Substitutions in a nanobody designed against a Chryseobacterium DinB family protein

The target was a DinB family protein from Chryseobacterium, or possibly one domain of it. Its site combined helical surface rich in aromatic side chains with several neighboring loops. The binder was a 121-residue nanobody, numbered sequentially rather than by an antibody scheme.

Target sequence: MIPSINGLANILKLNEKLFINALENITHEHTNDRLSEHNNPVNWLTNHILWGRYEILNLLGKSNETNPYTDLFKNFKPYDEEIEFNQIEYIKEEWSKMVLLISEALETATEEQLAEEPKSVTPMGIPTKFGNLSFLVWHENYHLGQLAFLKKYYTEEAMKFF

Starting nanobody sequence: QVQLVETGGGSVQAGDSLTLSCAASERINSFFAMGWYRQVPGKEREPVAALNSLEPNINYADSVEGRFTISRDNAKNTMYLRMSSLKPEDTAVYYCAATNDIDFPGEFDYWGQGTQVTVSS

In silico complex, binder last:
């Protein structure tokens, strides 16, 4: 692994366990429940975090597939109860797959690859694949924090490190 | 503080082309999403085309797909809507919109004043 991404890779590694721990004792009833009409529920958050992992994998050039979560998040509309999000059991299986694929992609990433211009520049405004990777890691932590809040709200137990 | 300004509207004949421009007071790549909406008097605004800054996933309304193209030029800080094969049904006020809401998808936060497009048969 090239040294310039060690910090980002360590964050992604920590989140491998934290995502699973955030889902501990979350029931089906919790997944589509909203505190108000202004927050995204557990089913939205889990699927959106998976969307972000596929974006990272595609950025690193280790997938020939389109992002399978894209259709859930296009259309620029608020949360819609009629959307059929993937269930937590399926999401955990997808997560396990992404953990392995992301780890391999990070090990083989090069400075030359990460210096390339991305397809689209993120709001961070750094016009390299390294800039997009940095934003997507931040994006995962942002939504993981929202998920951790809901986990504590519904189960009265915090997301655990271990 | 974010200002969006549309230009390029006007009156044309059916079959003609027009390109609308949306100039932003902020860097356009700082938005999570941008798009074009249109409104016919007495009706609600409807989406025309939209794009996401994280992935170039472009959405078009069914009524304009294949005829309209959304694009952006970060160097000019401008988003475009190229409209070809225009029909009288495309007559509307066209608005550009943007959001920097991280909980995407959400409602667009920023809107321009609109530009009139009139298509005569």
């Amino acid at each position: 692994m090239i040294p310039s991404i060690n910090g980002l890779a360590n964050i992604l590694k920590l989140n491998e366990k934290l995502f699973i721990n955030a889902l501990e004792n979350i029931t089906h009833e919790h997944t589509n429940d909203r505190l108000s009409e202004h927050n995204n529920p557990v089913n939205w958050l889990t699927n959106h975090i998976l969307w972000g992992r596929y974006e990272i994998l595609n950025l690193l050039g280790k997938s020939n597939e389109t992002n399978p979560y894209t259709d859930l998040f296009k259309n620029f509309k608020p949360y819609d109860e009629e959307i059929e999000f993937n269930q937590i059991e399926y999401i955990k299986e997808e997560w396990s797959k992404m953990v392995l694929l992301i780890s391999e992609a990070l090990e083989t990433a090069t400075e030359e690859q990460l210096a390339e211009e991305p397809k689209s520049v993120t709001p961070m405004g750094i016009p390299t694949k390294f800039g997009n990777l940095s934003f997507l890691v931040w994006h995962e932590n942002y939504h993981l924090g929202q998920l951790a809040f809901l986990k504590k709200y519904y189960t009265e137990e915090a997301m655990k490190f271990f | 503080q974010v200002q969006l300004v549309e230009t390029g509207g006007g009156s044309v004949q059916a079959g003609d082309s027009l390109t609308l421009s949306c100039a932003a007071s902020e860097r356009i790549n700082s938005f999570f999403a941008m798009g074009w909406y249109r409104q016919v008097p007495g009706k609600e605004r409807e989406p025309v085309a939209a794009l996401n800054s994280l992935e170039p996933n472009i959405n078009y309304a069914d009524s304009v797909e294949g005829r309209f193209t959304i694009s952006r030029d970060n160097a000019k800080n401008t988003m475009y809507l190229r409209m070809s094969s225009l029909k009288p049904e495309d007559t509307a006020v066209y608005y550009c919109a943007a959001t920097n809401d991280i909980d995407f998808p959400g409602e667009f936060d920023y809107w321009g004043q609109g530009t009139q497009v009139t298509v005569s048969s």

All structures and binding outcomes were predictions, with no experimental measurement behind them. Each variant was built on the best design so far, called the reference, and compared with it. Substituted positions always belong to the binder, and their contact partners to the target.

N57T and I102H changed CDR2 Asn57, which grazed target Thr70, and CDR3 Ile102, which lay against Trp138, His139 and Tyr142. Predicted binding deteriorated, and the starting design remained the reference. Thr57 had no stable contact, while His102 kept Trp138 and Tyr142 but lost His139. A polar imidazole may suit this aromatic patch less than a hydrocarbon, although the two substitutions were not separated.

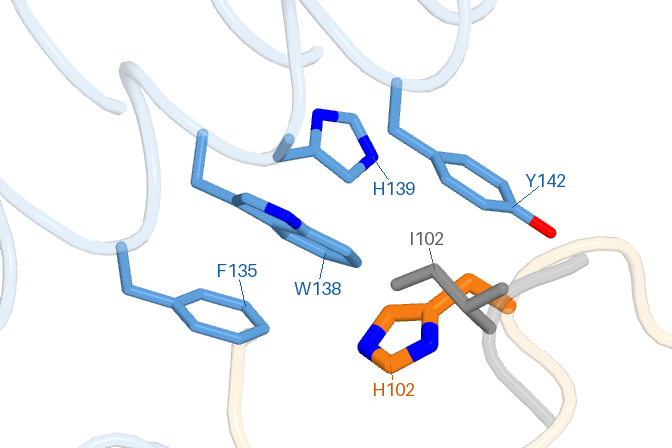
I102H near target Trp138, His139 and Tyr142, with the old side chain in gray, the new one in orange and target residues in blue. Throughout, dashed lines are the polar contacts of just the one model drawn; a bond that most other predictions lack is treated as absent in the text.

L54K and D103Y replaced CDR2 Leu54, nestled against target Trp51, Thr122 and Phe135, and CDR3 Asp103, which hydrogen-bonded to Tyr142 and Gln146 and, through its backbone, to Asn40. The predicted effect was strongly unfavorable, and the pair was dropped. The binder could not be placed reliably. Either a charge in a hydrophobic patch or the loss of the carboxylate could have been responsible.

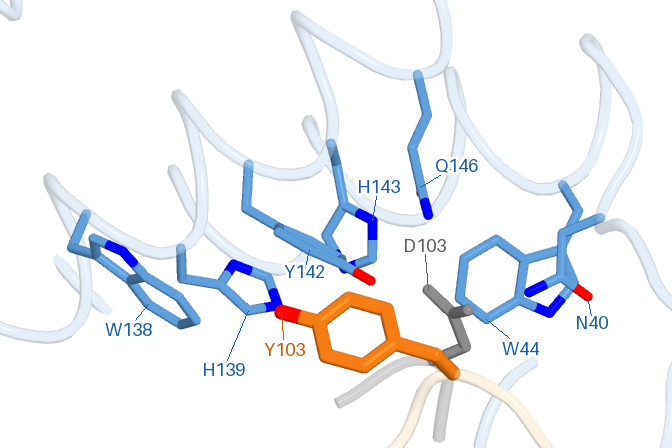
D103Y, with the variant laid onto the earlier design's pose, near target Asn40, Tyr142 and Gln146.

P105L and G106I altered two CDR3 residues that only brushed the target around Phe76 and Lys77. The modelled comparison was a tie, so the reference stood. Leu105 reached target His38 and Asn39, Ile106 found no lasting partner, and binder Phe32 lost target Pro123. The added bulk seemed to trade contacts without net benefit.

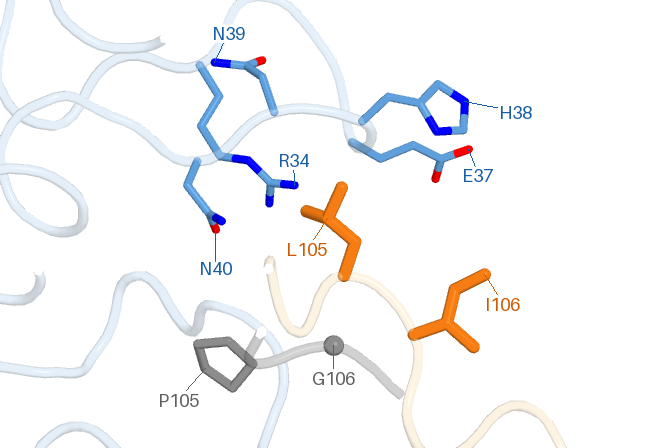
P105L and G106I, with the old binder laid onto the new pose, near target His38, Asn39 and Asn40.

D103F and F104I removed the hydrogen-bonding Asp103 together with its CDR3 neighbor Phe104, which rested on target Phe76. Predicted binding deteriorated sharply, and neither was kept. No dependable pose emerged. Phenylalanine cannot accept hydrogen bonds from target Tyr142 and Gln146 as aspartate did, which was a plausible cause.

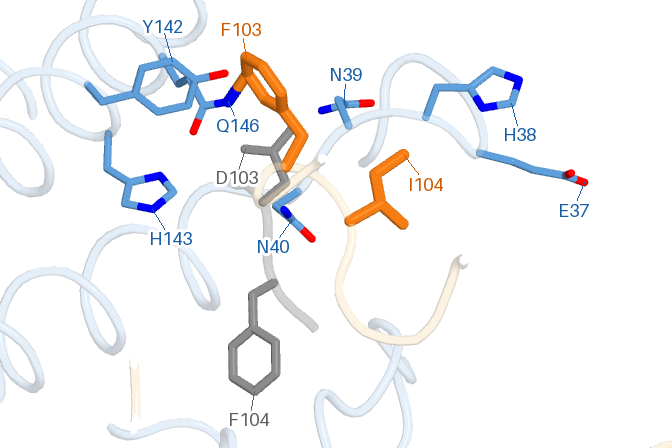
D103F and F104I near target Asn40, Tyr142, His143 and Gln146.

E55D and P105R changed CDR2 Glu55, which sat near the like-charged target Glu55, and Pro105, in faint contact with Trp44 and the loop from Phe76 to Pro78. The computed effect was neutral, leaving the reference unchanged. Asp55 lay against target Trp51. Arg105 hydrogen-bonded to Asn40 and the backbone of Glu37, His38 and Asn39, and leaned on Trp44 and Tyr79. Its closeness to the positive target Arg34 may have offset these gains, as may the shorter acid at position 55.

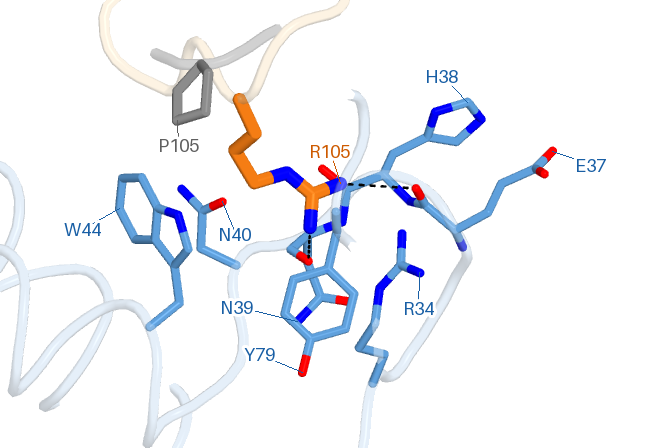
P105R among target Arg34, Asn40, Trp44 and Tyr79.

D103L and G106V replaced Asp103, the partner of target Asn40, Tyr142 and Gln146, and Gly106, at the fringe of Phe76 and Lys77. The predicted advantage went to the reference by a wide margin, and the variant was discarded. Its placement was again uncertain. Since isoleucine had been tolerated at position 106, the likelier cause was leucine, similar to aspartate in shape but without its polar groups.

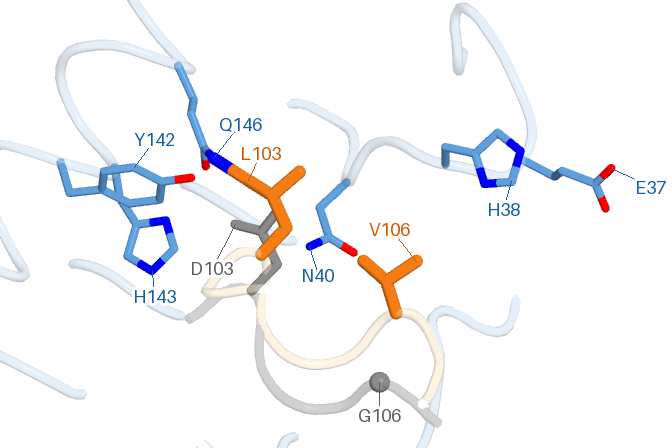
D103L and G106V near target Asn40, Tyr142 and Gln146.

L51T and F104I changed CDR2 Leu51, which skimmed target Phe76, and Phe104, which rested on it. Predicted binding held steady, and the reference was retained. Thr51 stayed marginal, and Ile104 made no consistent contact. The ring at position 104 thus appeared dispensable, pointing to D103F as the main liability in its earlier pairing with F104I.

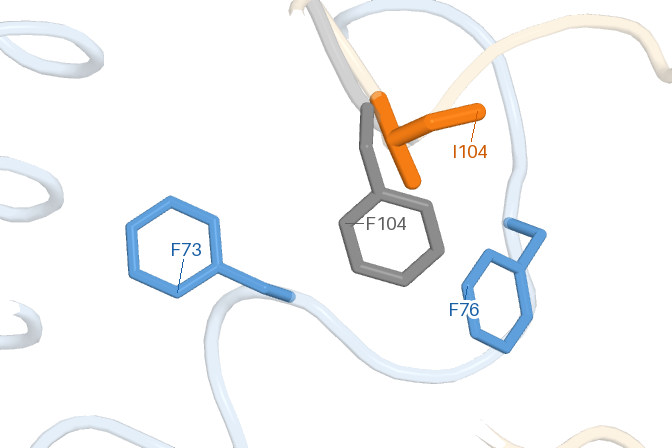
F104I beside target Phe73 and Phe76.

F104S and P105R removed the ring on target Phe76 and the proline lightly touching Trp44 and Pro78. The predicted effect was favorable, and this variant became the reference. Arg105, though still near target Arg34, hydrogen-bonded to Asn40, lay against Tyr79 and paired backbones with it. Ser104 made little contact. Target Phe76 lost binder Ala33 and Asn52 but gained Asn59 and framework Pro47. As P105R had tied alongside E55D, the smaller neighbor may have helped arginine and the target loop settle together.

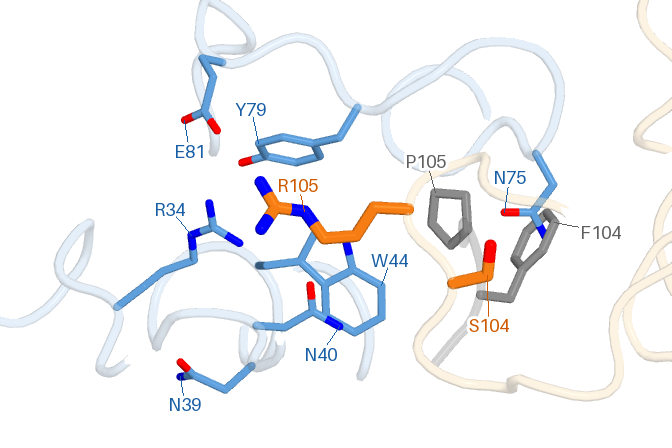
F104S and P105R near target Asn40, Trp44, Asn75 and Tyr79.

N29Y and G106P altered CDR1 Asn29, at the edge of target Val121, Thr122 and Pro123, and Gly106, which grazed Asn75, Lys77 and Pro78. The reference had the predicted advantage and was kept. Tyr29 reached target Gly125 and Pro106 met Lys77 and Pro78, but binder Arg105 no longer lay against Asn40. Proline may have constrained the backbone next to that arginine.

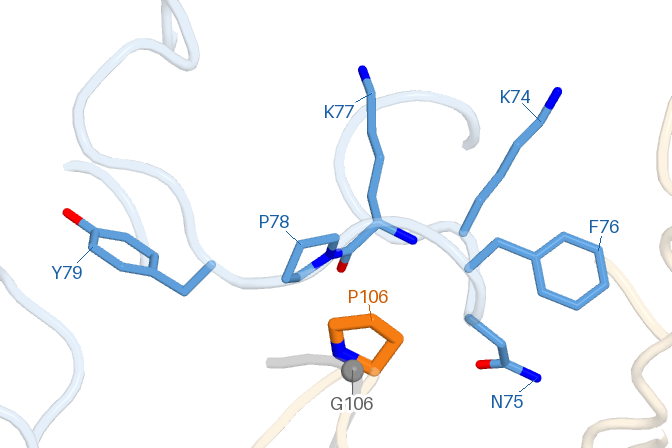
G106P beside target Asn75, Lys77, Pro78 and Tyr79.

E55D and S104Y changed binder Glu55, whose backbone now hydrogen-bonded to target Ser120, and Ser104, loosely adjacent to Trp44 and Asn75. Modelled binding deteriorated, and both were set aside. Asp55 lay against Trp51 and Thr70 without the Ser120 bond, Tyr104 met Asn75, and binder Pro47 lost target Lys77. Losing that bond or restoring bulk at position 104 could have been costly.

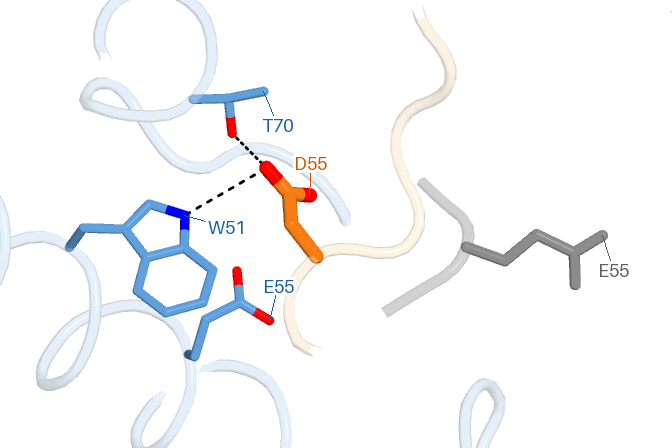
E55D, with the old binder laid onto the new pose, near target Trp51, Glu55 and Thr70.

N59Q and S104G replaced CDR2 Asn59, set against target Lys74 and Phe76, and the lightly engaged Ser104. The predicted effect was unfavorable, so the reference stayed. Gln59 kept the same partners and Gly104 only brushed Lys77 and Pro78. The contacts offered little explanation, though glycine may have made CDR3 too flexible.

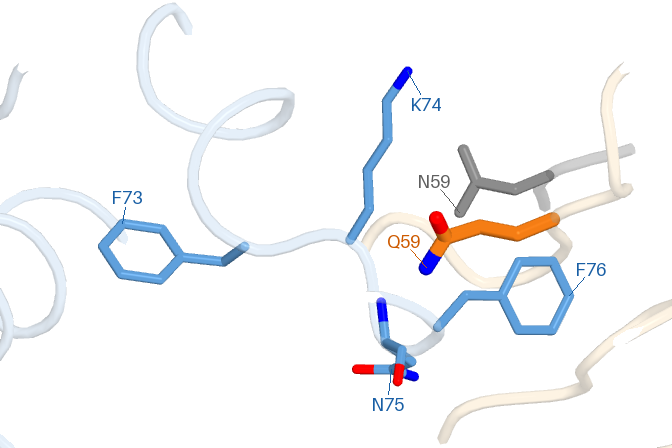
N59Q beside target Phe73, Lys74, Asn75 and Phe76.

N29Y and L54Q changed Asn29, still peripheral to the target loop at Val121, and Leu54, which lay on Trp51. The predicted advantage went to the variant, which became the reference. Tyr29 covered target Val121 and Gly125, while Gln54 kept Trp51. New hydrogen bonds linked binder Asn52, Gly106 and Glu107 to target Phe73, Asn75 and Tyr79, respectively. The larger ring plausibly helped by reaching the loop, which would implicate G106P in the earlier setback, but N29Y was never tested alone.

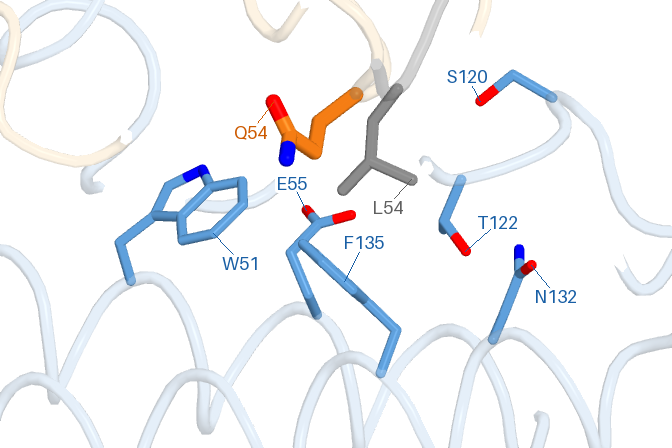
L54Q near target Trp51, Thr122 and Phe135.

P56G and F108Y altered CDR2 Pro56, by then without a regular partner, and CDR3 Phe108, which skimmed target Asn75. Computed binding held steady, and neither was adopted. Gly56 grazed Ser120, and Tyr108 hydrogen-bonded to the Asn75 backbone. Binder Gly106 and Glu107 lost their hydrogen bonds, however, so the changes may have cancelled out.

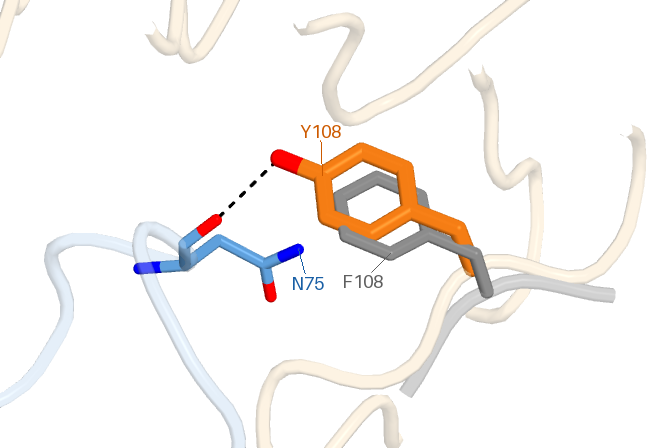
F108Y beside target Asn75.

Q54R and R105I replaced Gln54, on target Trp51, and Arg105, which lay along Asn40, Trp44 and Tyr79. The predicted effect was strongly unfavorable, and the reference stood. Arg54 still touched Trp51. Ile105 met Trp44, Pro78 and Tyr79 but lost Asn40 and the backbone pairing with Tyr79, and the hydrogen bonds from binder Gly106 and Glu107 disappeared. Weaker CDR3 anchoring was one likely cause, and a positive charge at position 54, as with lysine earlier, was another.

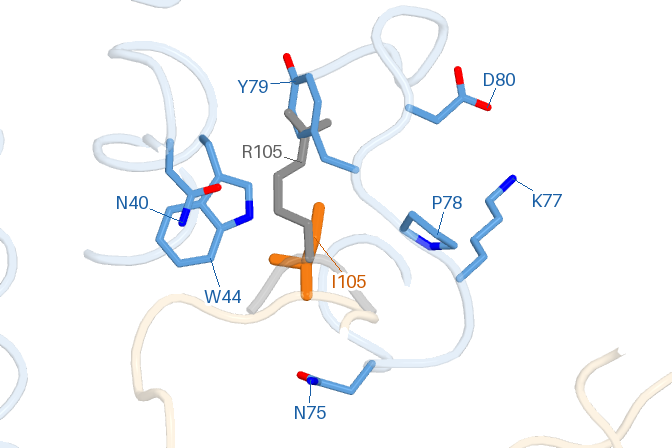
R105I near target Asn40, Trp44, Pro78 and Tyr79.

E55N and P56G changed binder Glu55, now against target Lys119, and the disengaged Pro56. The variant had the predicted advantage and became the reference. Asn55 lay on Trp51 and hydrogen-bonded to target Glu55, while Gly56 remained marginal. Binder Gln54 gained target Phe135, and framework Arg72 bonded to Ser120. An amide can donate a hydrogen bond to a carboxylate that would repel glutamate or aspartate, which probably helped, although glycine may also have eased the turn.

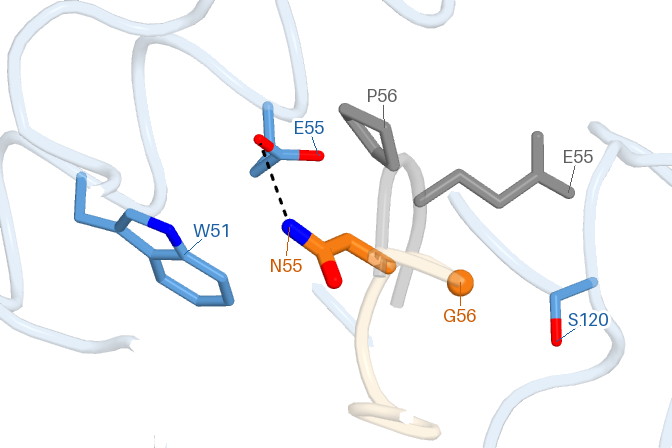
E55N and P56G, with the old binder laid onto the new pose, near target Trp51, Glu55 and Ser120.

Q54L and I102P replaced Gln54, against target Trp51 and Phe135, and Ile102, which spanned Trp138, His139, Tyr142 and His143. Predicted binding improved, and this variant took over as the reference. The restored Leu54 contacted Trp51, Phe135 and His139, whereas Pro102 touched only Tyr142. Binder Asn52 and Phe108 both engaged target Asn75. Leucine probably suited the aromatic patch better, and proline may have stiffened the loop beside Asp103, but their shares were unresolved.

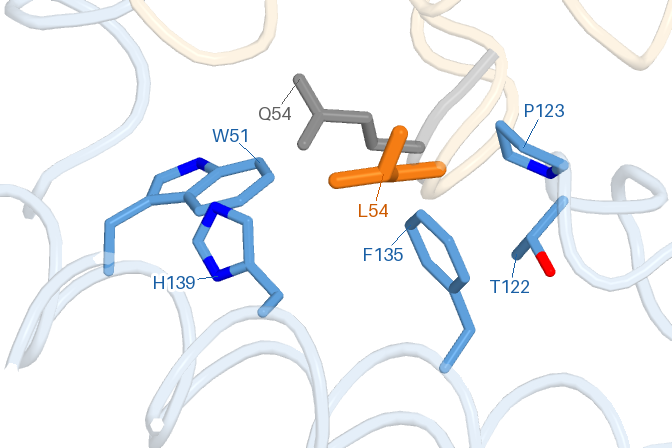
Q54L among target Trp51, Phe135 and His139.

Y29R and A33W changed two CDR1 residues, Tyr29 on target Val121 and Gly125, and Ala33 on Asn75. The predicted effect was unfavorable, and neither was carried forward. Arg29 kept only Gly125. Trp33 reached Lys74 and Asn75, and new hydrogen bonds formed elsewhere, but binder Tyr37 lost its bond to the Phe76 backbone, and binder Asn52 and Phe108 let go of Asn75. The indole may have displaced this target loop.

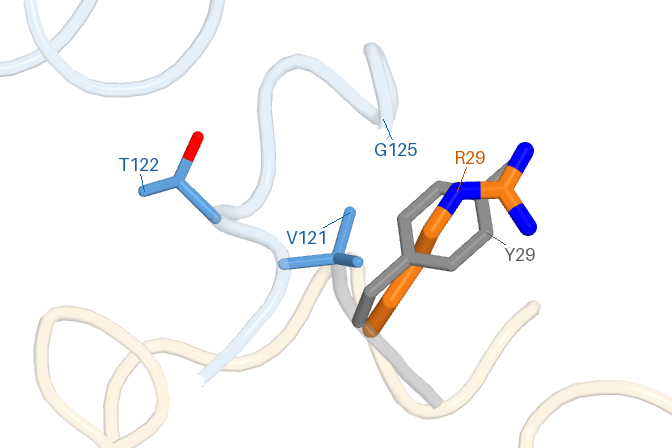
Y29R near target Val121, Thr122 and Gly125.

Y29F and N55M removed the hydroxyl of Tyr29, on target Val121 and Gly125, and the amide of Asn55, bonded to target Glu55. The modelled advantage lay with the reference, which was retained. Phe29 kept both partners, while Met55 lay against Trp51 and Thr70 without the hydrogen bond. Binder Arg105 also lost its backbone pairing with target Tyr79. Methionine's inability to satisfy the carboxylate seemed the likelier cause.

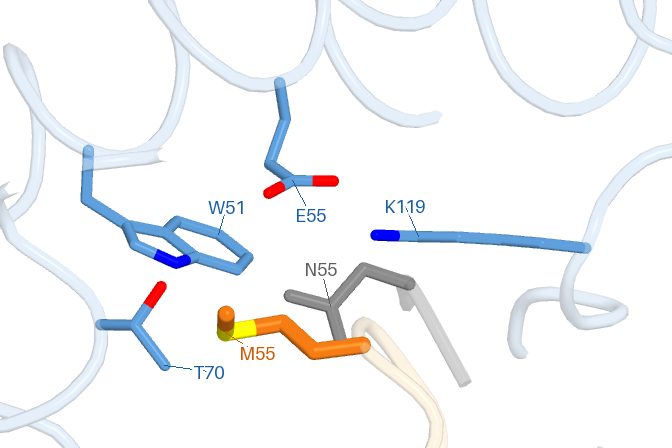
N55M near target Trp51, Glu55 and Thr70.

The best design overall was the variant made with Q54L and I102P. It differed from the start by N29Y, E55N, P56G, I102P, F104S and P105R, and was predicted to bind far better, with a confidently modelled interface.

Final nanobody sequence: QVQLVETGGGSVQAGDSLTLSCAASERIYSFFAMGWYRQVPGKEREPVAALNSLNGNINYADSVEGRFTISRDNAKNTMYLRMSSLKPEDTAVYYCAATNDPDSRGEFDYWGQGTQVTVSS

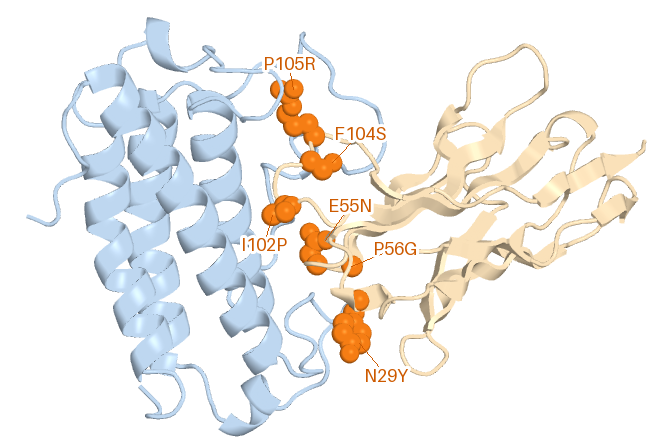
The whole final complex, with the target in pale blue, the binder in pale orange and the side chains that differ from the start as orange spheres.

Taken together, the predictions favored aspartate at binder position 103, bonding to target Asn40, Tyr142 and Gln146; every variant with a hydrophobic or aromatic residue there lacked a reliable pose. They also favored Arg105 along target Asn40, Trp44 and Tyr79, with serine at 104 and proline at 102. In CDR2, they favored leucine at 54 against target Trp51, Phe135 and His139, although glutamine was tolerated, and a neutral hydrogen-bond donor at 55 facing target Glu55, followed by glycine. An aromatic residue at 29 covered target Val121 and Gly125, while unchanged binder residues, including Phe32, Tyr37, Asn52, Asn59 and Arg72, held the target loops around Phe76 and Ser120. Besides replacing Asp103, the changes to avoid appeared to be positive charge at 54, an acid or methionine at 55, isoleucine at 105, proline at 106 and bulk at 33. Because substitutions came in pairs, each preference remained an inference.